Side chains at a minibinder's interface with an ApeA domain protein

The target, an ApeA N-terminal domain-containing protein from Hyphomicrobiales (possibly a single domain of it): MALLIRAKDMLKRITGVSTPWFGVSWNPPTSDRDAVRKFLAFLEDRRALFNPLPAEVEDDVISSIHMIRAECTTAVGALSEKAPGVAHVRAIGAACRRFLDEPYPTFDDIMERRRDPYFDRDESHGRLRRGTHPAGFFTALGELRAFVGIQIAMLSSLYEIDIHGDLVRILPPLMDE

The starting binder, 66 residues long: SREKALILLSFLRRGPIKAVREKAAELSKRLRRGEITAEEVERELYRFARENGFSILEFWVDVMLG

In silico complex, binder last:
Amino acid sequence: MALLIRAKDMLKRITGVSTPWFGVSWNPPTSDRDAVRKFLAFLEDRRALFNPLPAEVEDDVISSIHMIRAECTTAVGALSEKAPGVAHVRAIGAACRRFLDEPYPTFDDIMERRRDPYFDRDESHGRLRRGTHPAGFFTALGELRAFVGIQIAMLSSLYEIDIHGDLVRILPPLMDE
Amino acid sequence: SREKALILLSFLRRGPIKAVREKAAELSKRLRRGEITAEEVERELYRFARENGFSILEFWVDVMLG
């Protein structure tokens, strides 16, 4: 299987339509495209985004998410102030910040509160609870990956940058009509 | 915006909560058909999240549409 999804194919993955309806004709500044390309290349090297969940070590994931959050700040600083990509990079950063700062699986919470197995229970009478239960780590990571994936697909579409390698794995799958 | 609403709904259709997936699929169809606006999608998602206690859904709506 080729580990390549072309930028022109991203809108179908995002919205389920094959016609690029929001792809208003525009020519992004070269410096902005280069900043996004650098950001995406950084993400291609972040195994926390695409390694099989059973193989993930929680501390390594947290460390990697900190690095992604820091790179989002760098990327925003490299983009033109009004660049449409700023919103998508900031969204990735916000999702990373939530993942790190939630009462669920921050490094500090793991180290300080790990001894109470009663809080392993993830029950809320048929609804998901944000927060304190350790059992939510892999669910939260999966949601982060999916969210980052759709933001990456948007950046790919906006700046005409193909997605390569294992990062393809978190892109949104093709949708039914 | 309609674009951002479609992106958010696409994300929510793949999420871990069945009720959210179903609501997102319904809203996506109606938005694509022009039966509702992006503003109506935003309001409905907030209402749905608050009535059902899905605070994570409120977060995703805030990030994408707020």

The target's site has a hydrophobic middle, including I14, A95, F147, I150 and M154, along with charged R98 and E143 and a loop running from P172 to E177. The binder meets it mainly through helices 1 and 4. All structures here are predictions, and every verdict on binding is computed from them, not measured. Each variant makes substitutions in the parent, the best binder so far.

1. Q: What does R14→T/P16→E/S55→D/F59→W do to the starting binder? A: It is predicted to weaken binding greatly. In the parent, R14 hydrogen-bonds to the backbone of target R13 and P173, P16 rests on target T139 and E143, and F59 covers target A94, A95 and R98. The variant cannot be placed reliably. Its E16 might repel target E143, but no single substitution can be blamed.

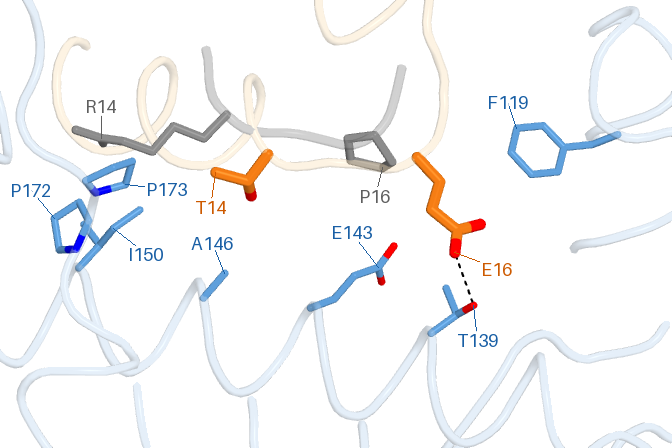
R14→T and P16→E, with old side chains gray and new ones orange, appear with target residues including T139, E143 and P173 in blue. Each close-up shows one of several predicted models, with close polar atoms joined by dashes; the text follows the consensus of the predictions, so the two can differ.

2. Q: How does S10→H, in helix 1, fare? A: Computed binding goes down. Serine hydrogen-bonds to the backbone of target I14, whereas histidine lies against target T15 and G16. The binder shifts, separating its P16 from target E143 and its W60 from target A95. In this parent, the larger ring apparently fits only at a cost elsewhere.

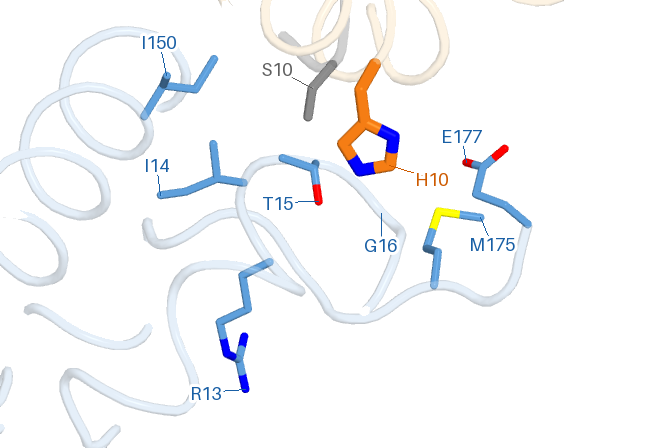
S10→H is shown with target I14, T15 and G16.

3. Q: What follows from M64→G, in helix 4? A: Predicted binding is sharply reduced. Methionine sits against target F147, and with glycine no dependable arrangement emerges. Removing the side chain probably costs hydrophobic contact, and glycine's flexibility may also loosen the helix.

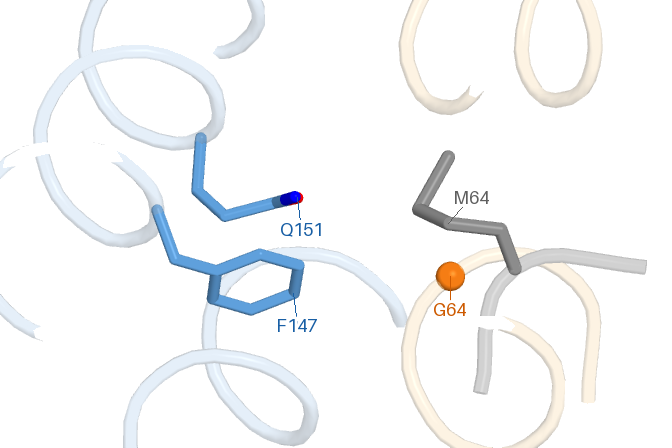
M64→G is shown with target F147 and Q151.

4. Q: What is the effect of S55→E, also in helix 4? A: It is predicted to improve binding, and this variant becomes the parent. Both serine and glutamate only graze target R98. The binder shifts, and its S10 and R14 lose hydrogen bonds to the backbone of target I14 and R13, respectively. Attraction to the positive charge of target R98 is plausible, but the contacts do not explain the gain.

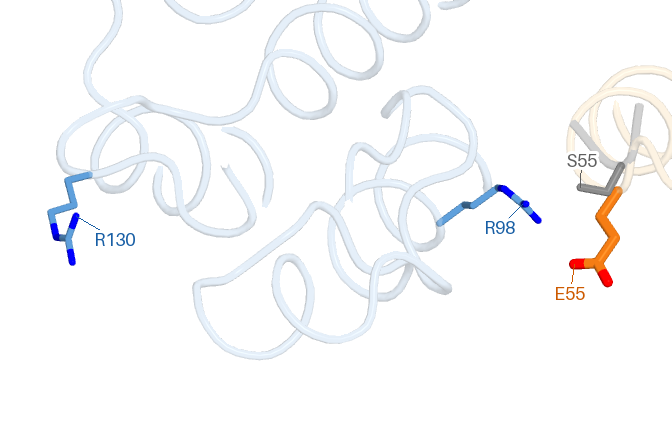
S55→E appears with target R98 and R130.

5. Q: How does F59→Q, one turn further along, compare? A: The substitution is predicted to impair binding. Phenylalanine spans target A94, A95 and R98. Glutamine hydrogen-bonds to that arginine but leaves both alanines, and helix 1 contacts rearrange as the binder moves. The polar bond seems a poor exchange for the ring's broad nonpolar surface.

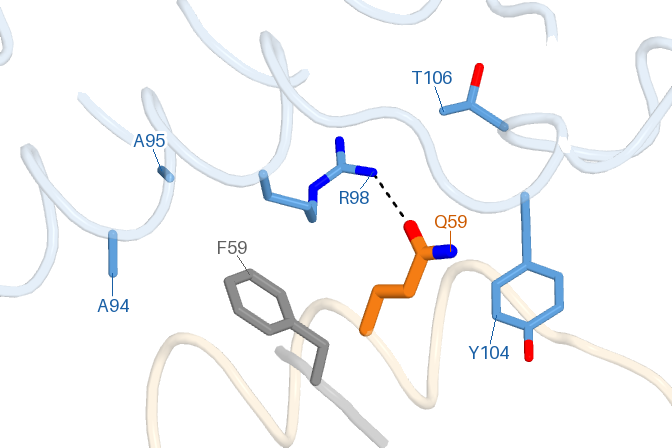
F59→Q is shown with target A94, A95 and R98.

6. Q: What happens with I7→A, in helix 1? A: Computed binding goes up markedly, making this the new parent. Isoleucine presses on target I14, I150 and M154, which alanine scarcely reaches. Meanwhile binder K4 gains contact with target H88, and binder V63 with target A94. The smaller side chain may let both helices settle more snugly, so even a hydrophobic patch need not favor bulk.

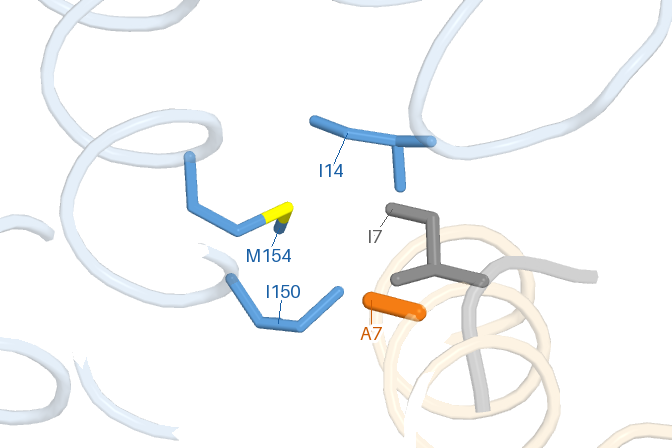
I7→A appears with target I14, I150 and M154.

7. Q: What does E3→I/K4→M/S10→H/E58→K do? A: The set is predicted to strengthen binding and is carried forward. Where E3 made only glancing contacts, I3 fits against target L11, W21 and M154. M4 keeps the contact with target H88, and position 58 has no lasting partner before or after. As the binder shifts, H10 replaces a loosely engaged serine, nestling among target I14, I150, P172, P173 and M175 and hydrogen-bonding to the P173 backbone. Binder R13 gains a hydrogen bond to the backbone of target D176. Histidine was unfavorable in variant 2, so its surroundings may matter, but its own contribution here is not isolated.

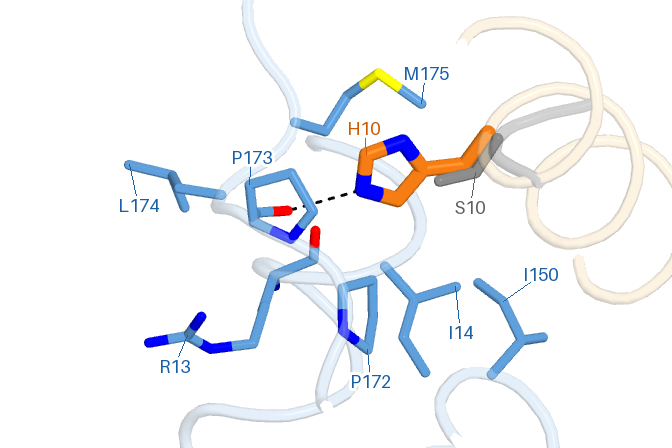
S10→H is shown with target I14, I150, P172, P173 and M175.

8. Q: How does A7→V/P16→F/R32→Y/W60→I fare? A: It is predicted to diminish binding severely. In the parent, A7 meets target M154, P16 meets target T139 and E143, and R32 in helix 2 forms a salt bridge with target E177. Binder W60 lies on target A95 and F147 and hydrogen-bonds to target E143. The variant has no trustworthy placement, and crowding, the lost charge or the missing tryptophan ring could each contribute.

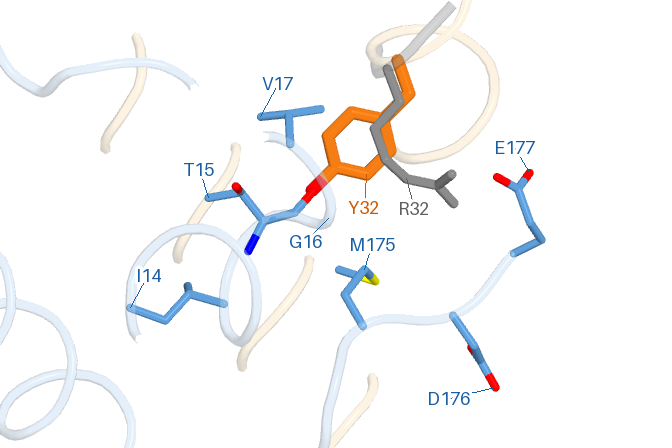
R32→Y is shown with target M175, D176 and E177, with the variant overlaid on the parent's pose.

9. Q: What comes of I17→H, in the loop after helix 1? A: Predicted binding is essentially unchanged, and the parent stays. Neither side chain engages the target consistently, which may explain the tolerance. Binder R13 loses its hydrogen bond to the backbone of target D176 at no evident cost.

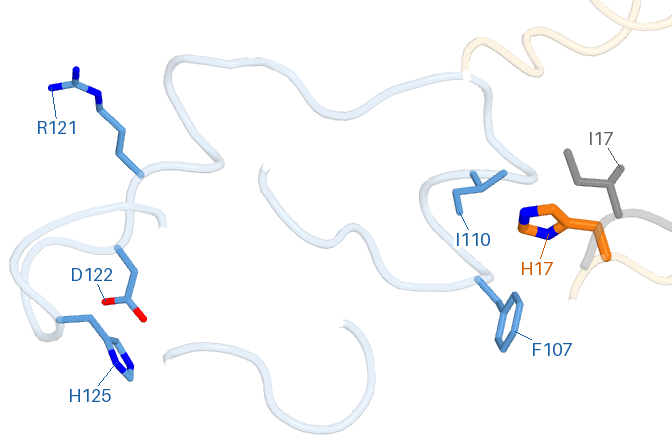
I17→H appears with target F107, D122 and H125.

10. Q: What does A7→Q do in helix 1? A: Computed binding goes down steeply. Alanine touches target M154, while glutamine reaches target I14 and I150 and hydrogen-bonds to the I14 backbone. The binder shifts, and despite some new contacts its I3, L6 and H10 lose target L11, T15 and I14, respectively. The longer side chain probably wedges helix 1 out of position.

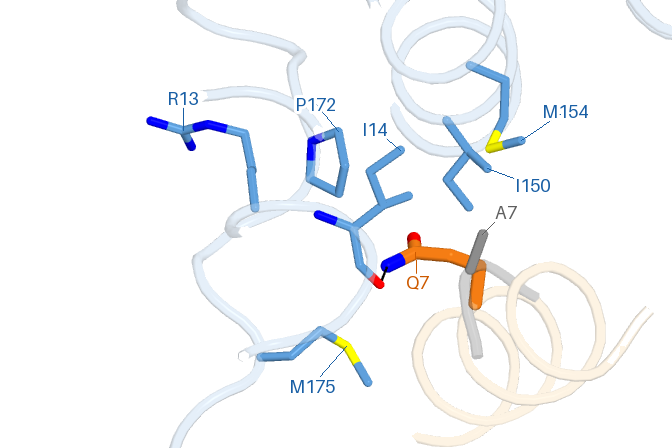
A7→Q is shown with target I14, I150 and M154.

11. Q: How does R13→K, in the same helix, compare? A: It leaves predicted binding about level and is not kept. Arginine makes a salt bridge and a backbone hydrogen bond with target D176, whereas lysine merely brushes target M175. Binder H10 also loses target I150. Those polar bonds seem to add little, perhaps because water competes for them.

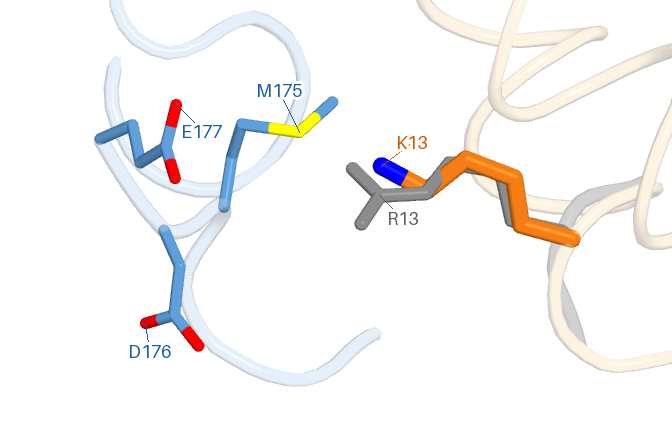
Binder R13→K appears with target M175, D176 and E177.

12. Q: What is the effect of I56→A, in helix 4? A: Computed binding hardly moves, so the parent stands. Isoleucine leans on target R98, alanine only skims it, and binder W60 loses its packing against target E143. Bulk at position 56 appears dispensable.

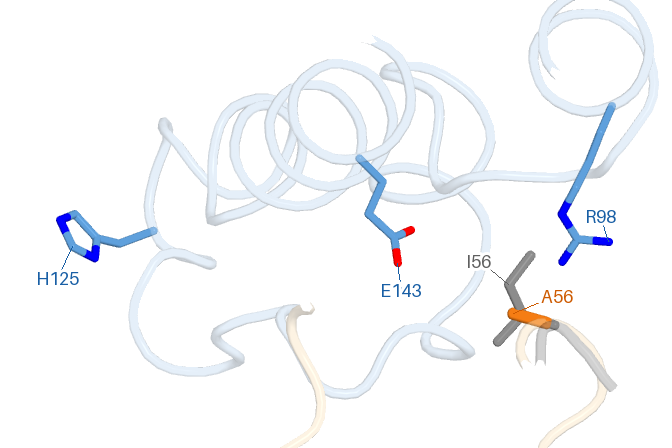
I56→A is shown with target R98, H125 and E143.

13. Q: And I56→V? A: Predicted binding is about the same, and isoleucine is retained. Valine is one carbon smaller, similarly branched, and still rests on target R98. Together with the alanine variant, this suggests a position tolerant of smaller nonpolar side chains.

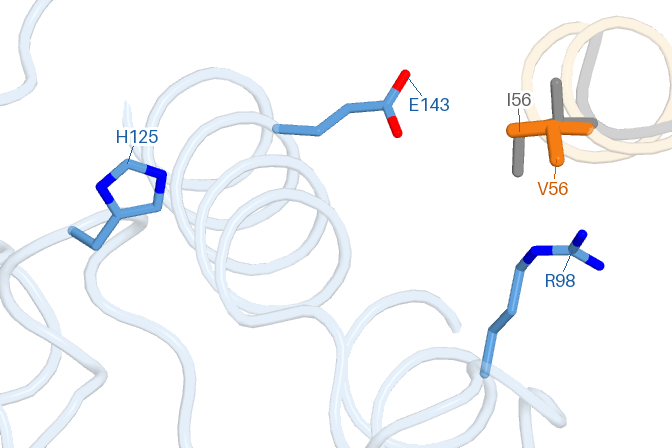
I56→V appears with target R98, H125 and E143.

14. Q: What follows from R2→K/M4→R/L6→Y/A7→M, all in helix 1? A: The combination is predicted to impair binding greatly. Position 2 remains marginal, R4 loosens the contact with target H88, and Y6 meets target T15 as leucine did. M7 extends beyond target M154 to I14, H88 and I150. The binder shifts, with its I3 losing target L11 and its H10 losing target I150 and P172. Crowding at position 7 would fit the earlier variants, though it is not isolated here.

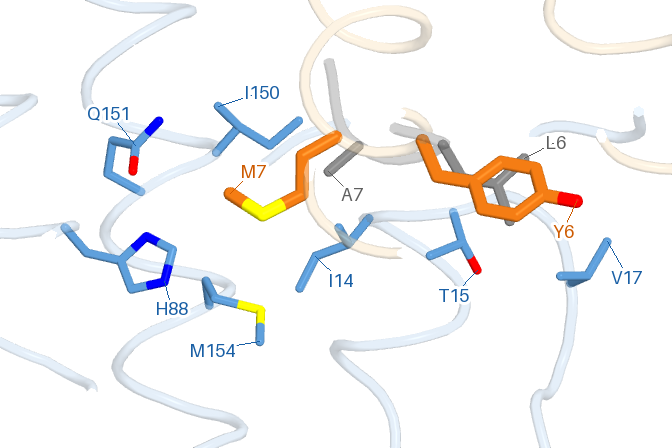
A7→M and L6→Y are shown with target I14, T15, H88, I150 and M154.

15. Q: What happens with A19→H, in helix 2? A: Computed binding holds roughly steady, and the substitution is not adopted. Neither residue has a persistent target contact, so the added ring presumably has little to gain or disturb.

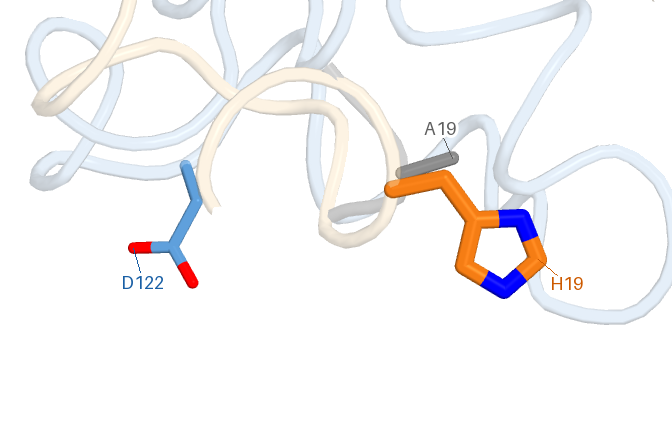
A19→H appears with target D122.

16. Q: How does I3→V/L6→M/F11→D/I17→V fare? A: Predicted binding is drastically reduced. In the parent, I3 contacts target L11, W21 and M154, L6 contacts target T15, and I17 has no regular partner. Binder F11 covers target E143, A146, F147 and I150. Aspartate would put a negative charge against this largely nonpolar patch, beside a glutamate. That is a likely cause, but the substitutions come together and the variant's position on the target is uncertain.

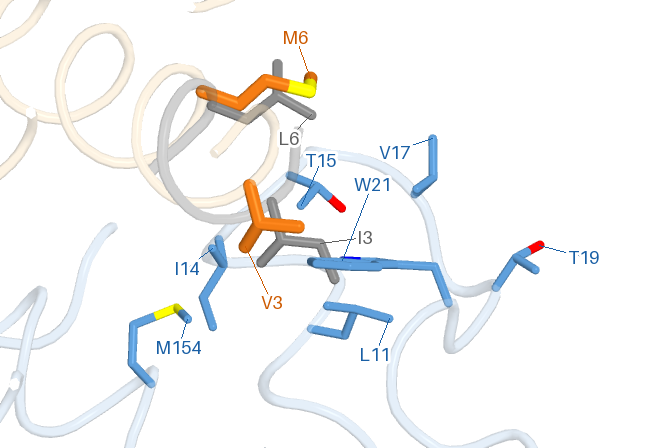
I3→V and L6→M are shown with target L11, T15, W21 and M154.

17. Q: What does M4→K/F11→Y/P16→S/I17→F do? A: It is predicted to weaken binding. K4 only grazes target H88, where methionine sat closely. Y11 keeps target A146, F147 and I150 and hydrogen-bonds to the backbone of target E143. S16 trades proline's packing against target T139 and E143 for a hydrogen bond to the latter, and binder W60 loses its packing there too. Position 17 stays unengaged. The new bonds apparently fail to repay the lost packing, though each substitution's share is unknown.

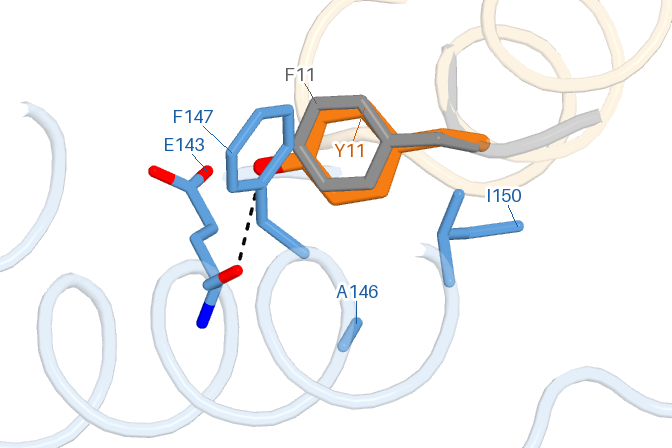
F11→Y appears with target E143, A146, F147 and I150.

The best design overall is variant 7, which carries E3→I/K4→M/I7→A/S10→H/S55→E/E58→K. Its interface is modelled with confidence, and its predicted binding is greatly improved over the start.

Its sequence: SRIMALALLHFLRRGPIKAVREKAAELSKRLRRGEITAEEVERELYRFARENGFEILKFWVDVMLG

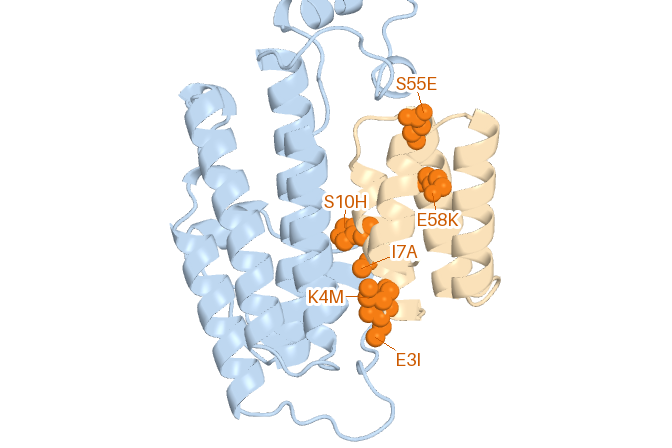
The whole final complex shows the target in pale blue and the binder in pale orange, with side chains that differ from the start as orange spheres.

The predictions favor a binder that covers the target's hydrophobic middle without crowding it. On helix 1, that means a small alanine at position 7, facing target M154, and an aromatic F11 over target A146, F147 and I150. Nonpolar I3 and M4, with H10 against the target's P172–M175 stretch, are supported as part of a group. In the following loop, binder P16 fits against target T139 and E143.

On helix 4, the predictions favor aromatic F59 over target A94, A95 and R98, and hydrophobic W60, V63 and M64 around target F147, with single substitutions backing F59 and M64. Glutamate is preferred to serine at 55, while binder positions 13, 17, 19 and 56 tolerate the single substitutions tried. The predictions argue against anything larger than alanine at 7, glycine at 64, probably a negative charge at 11, and giving up nonpolar packing for an extra hydrogen bond.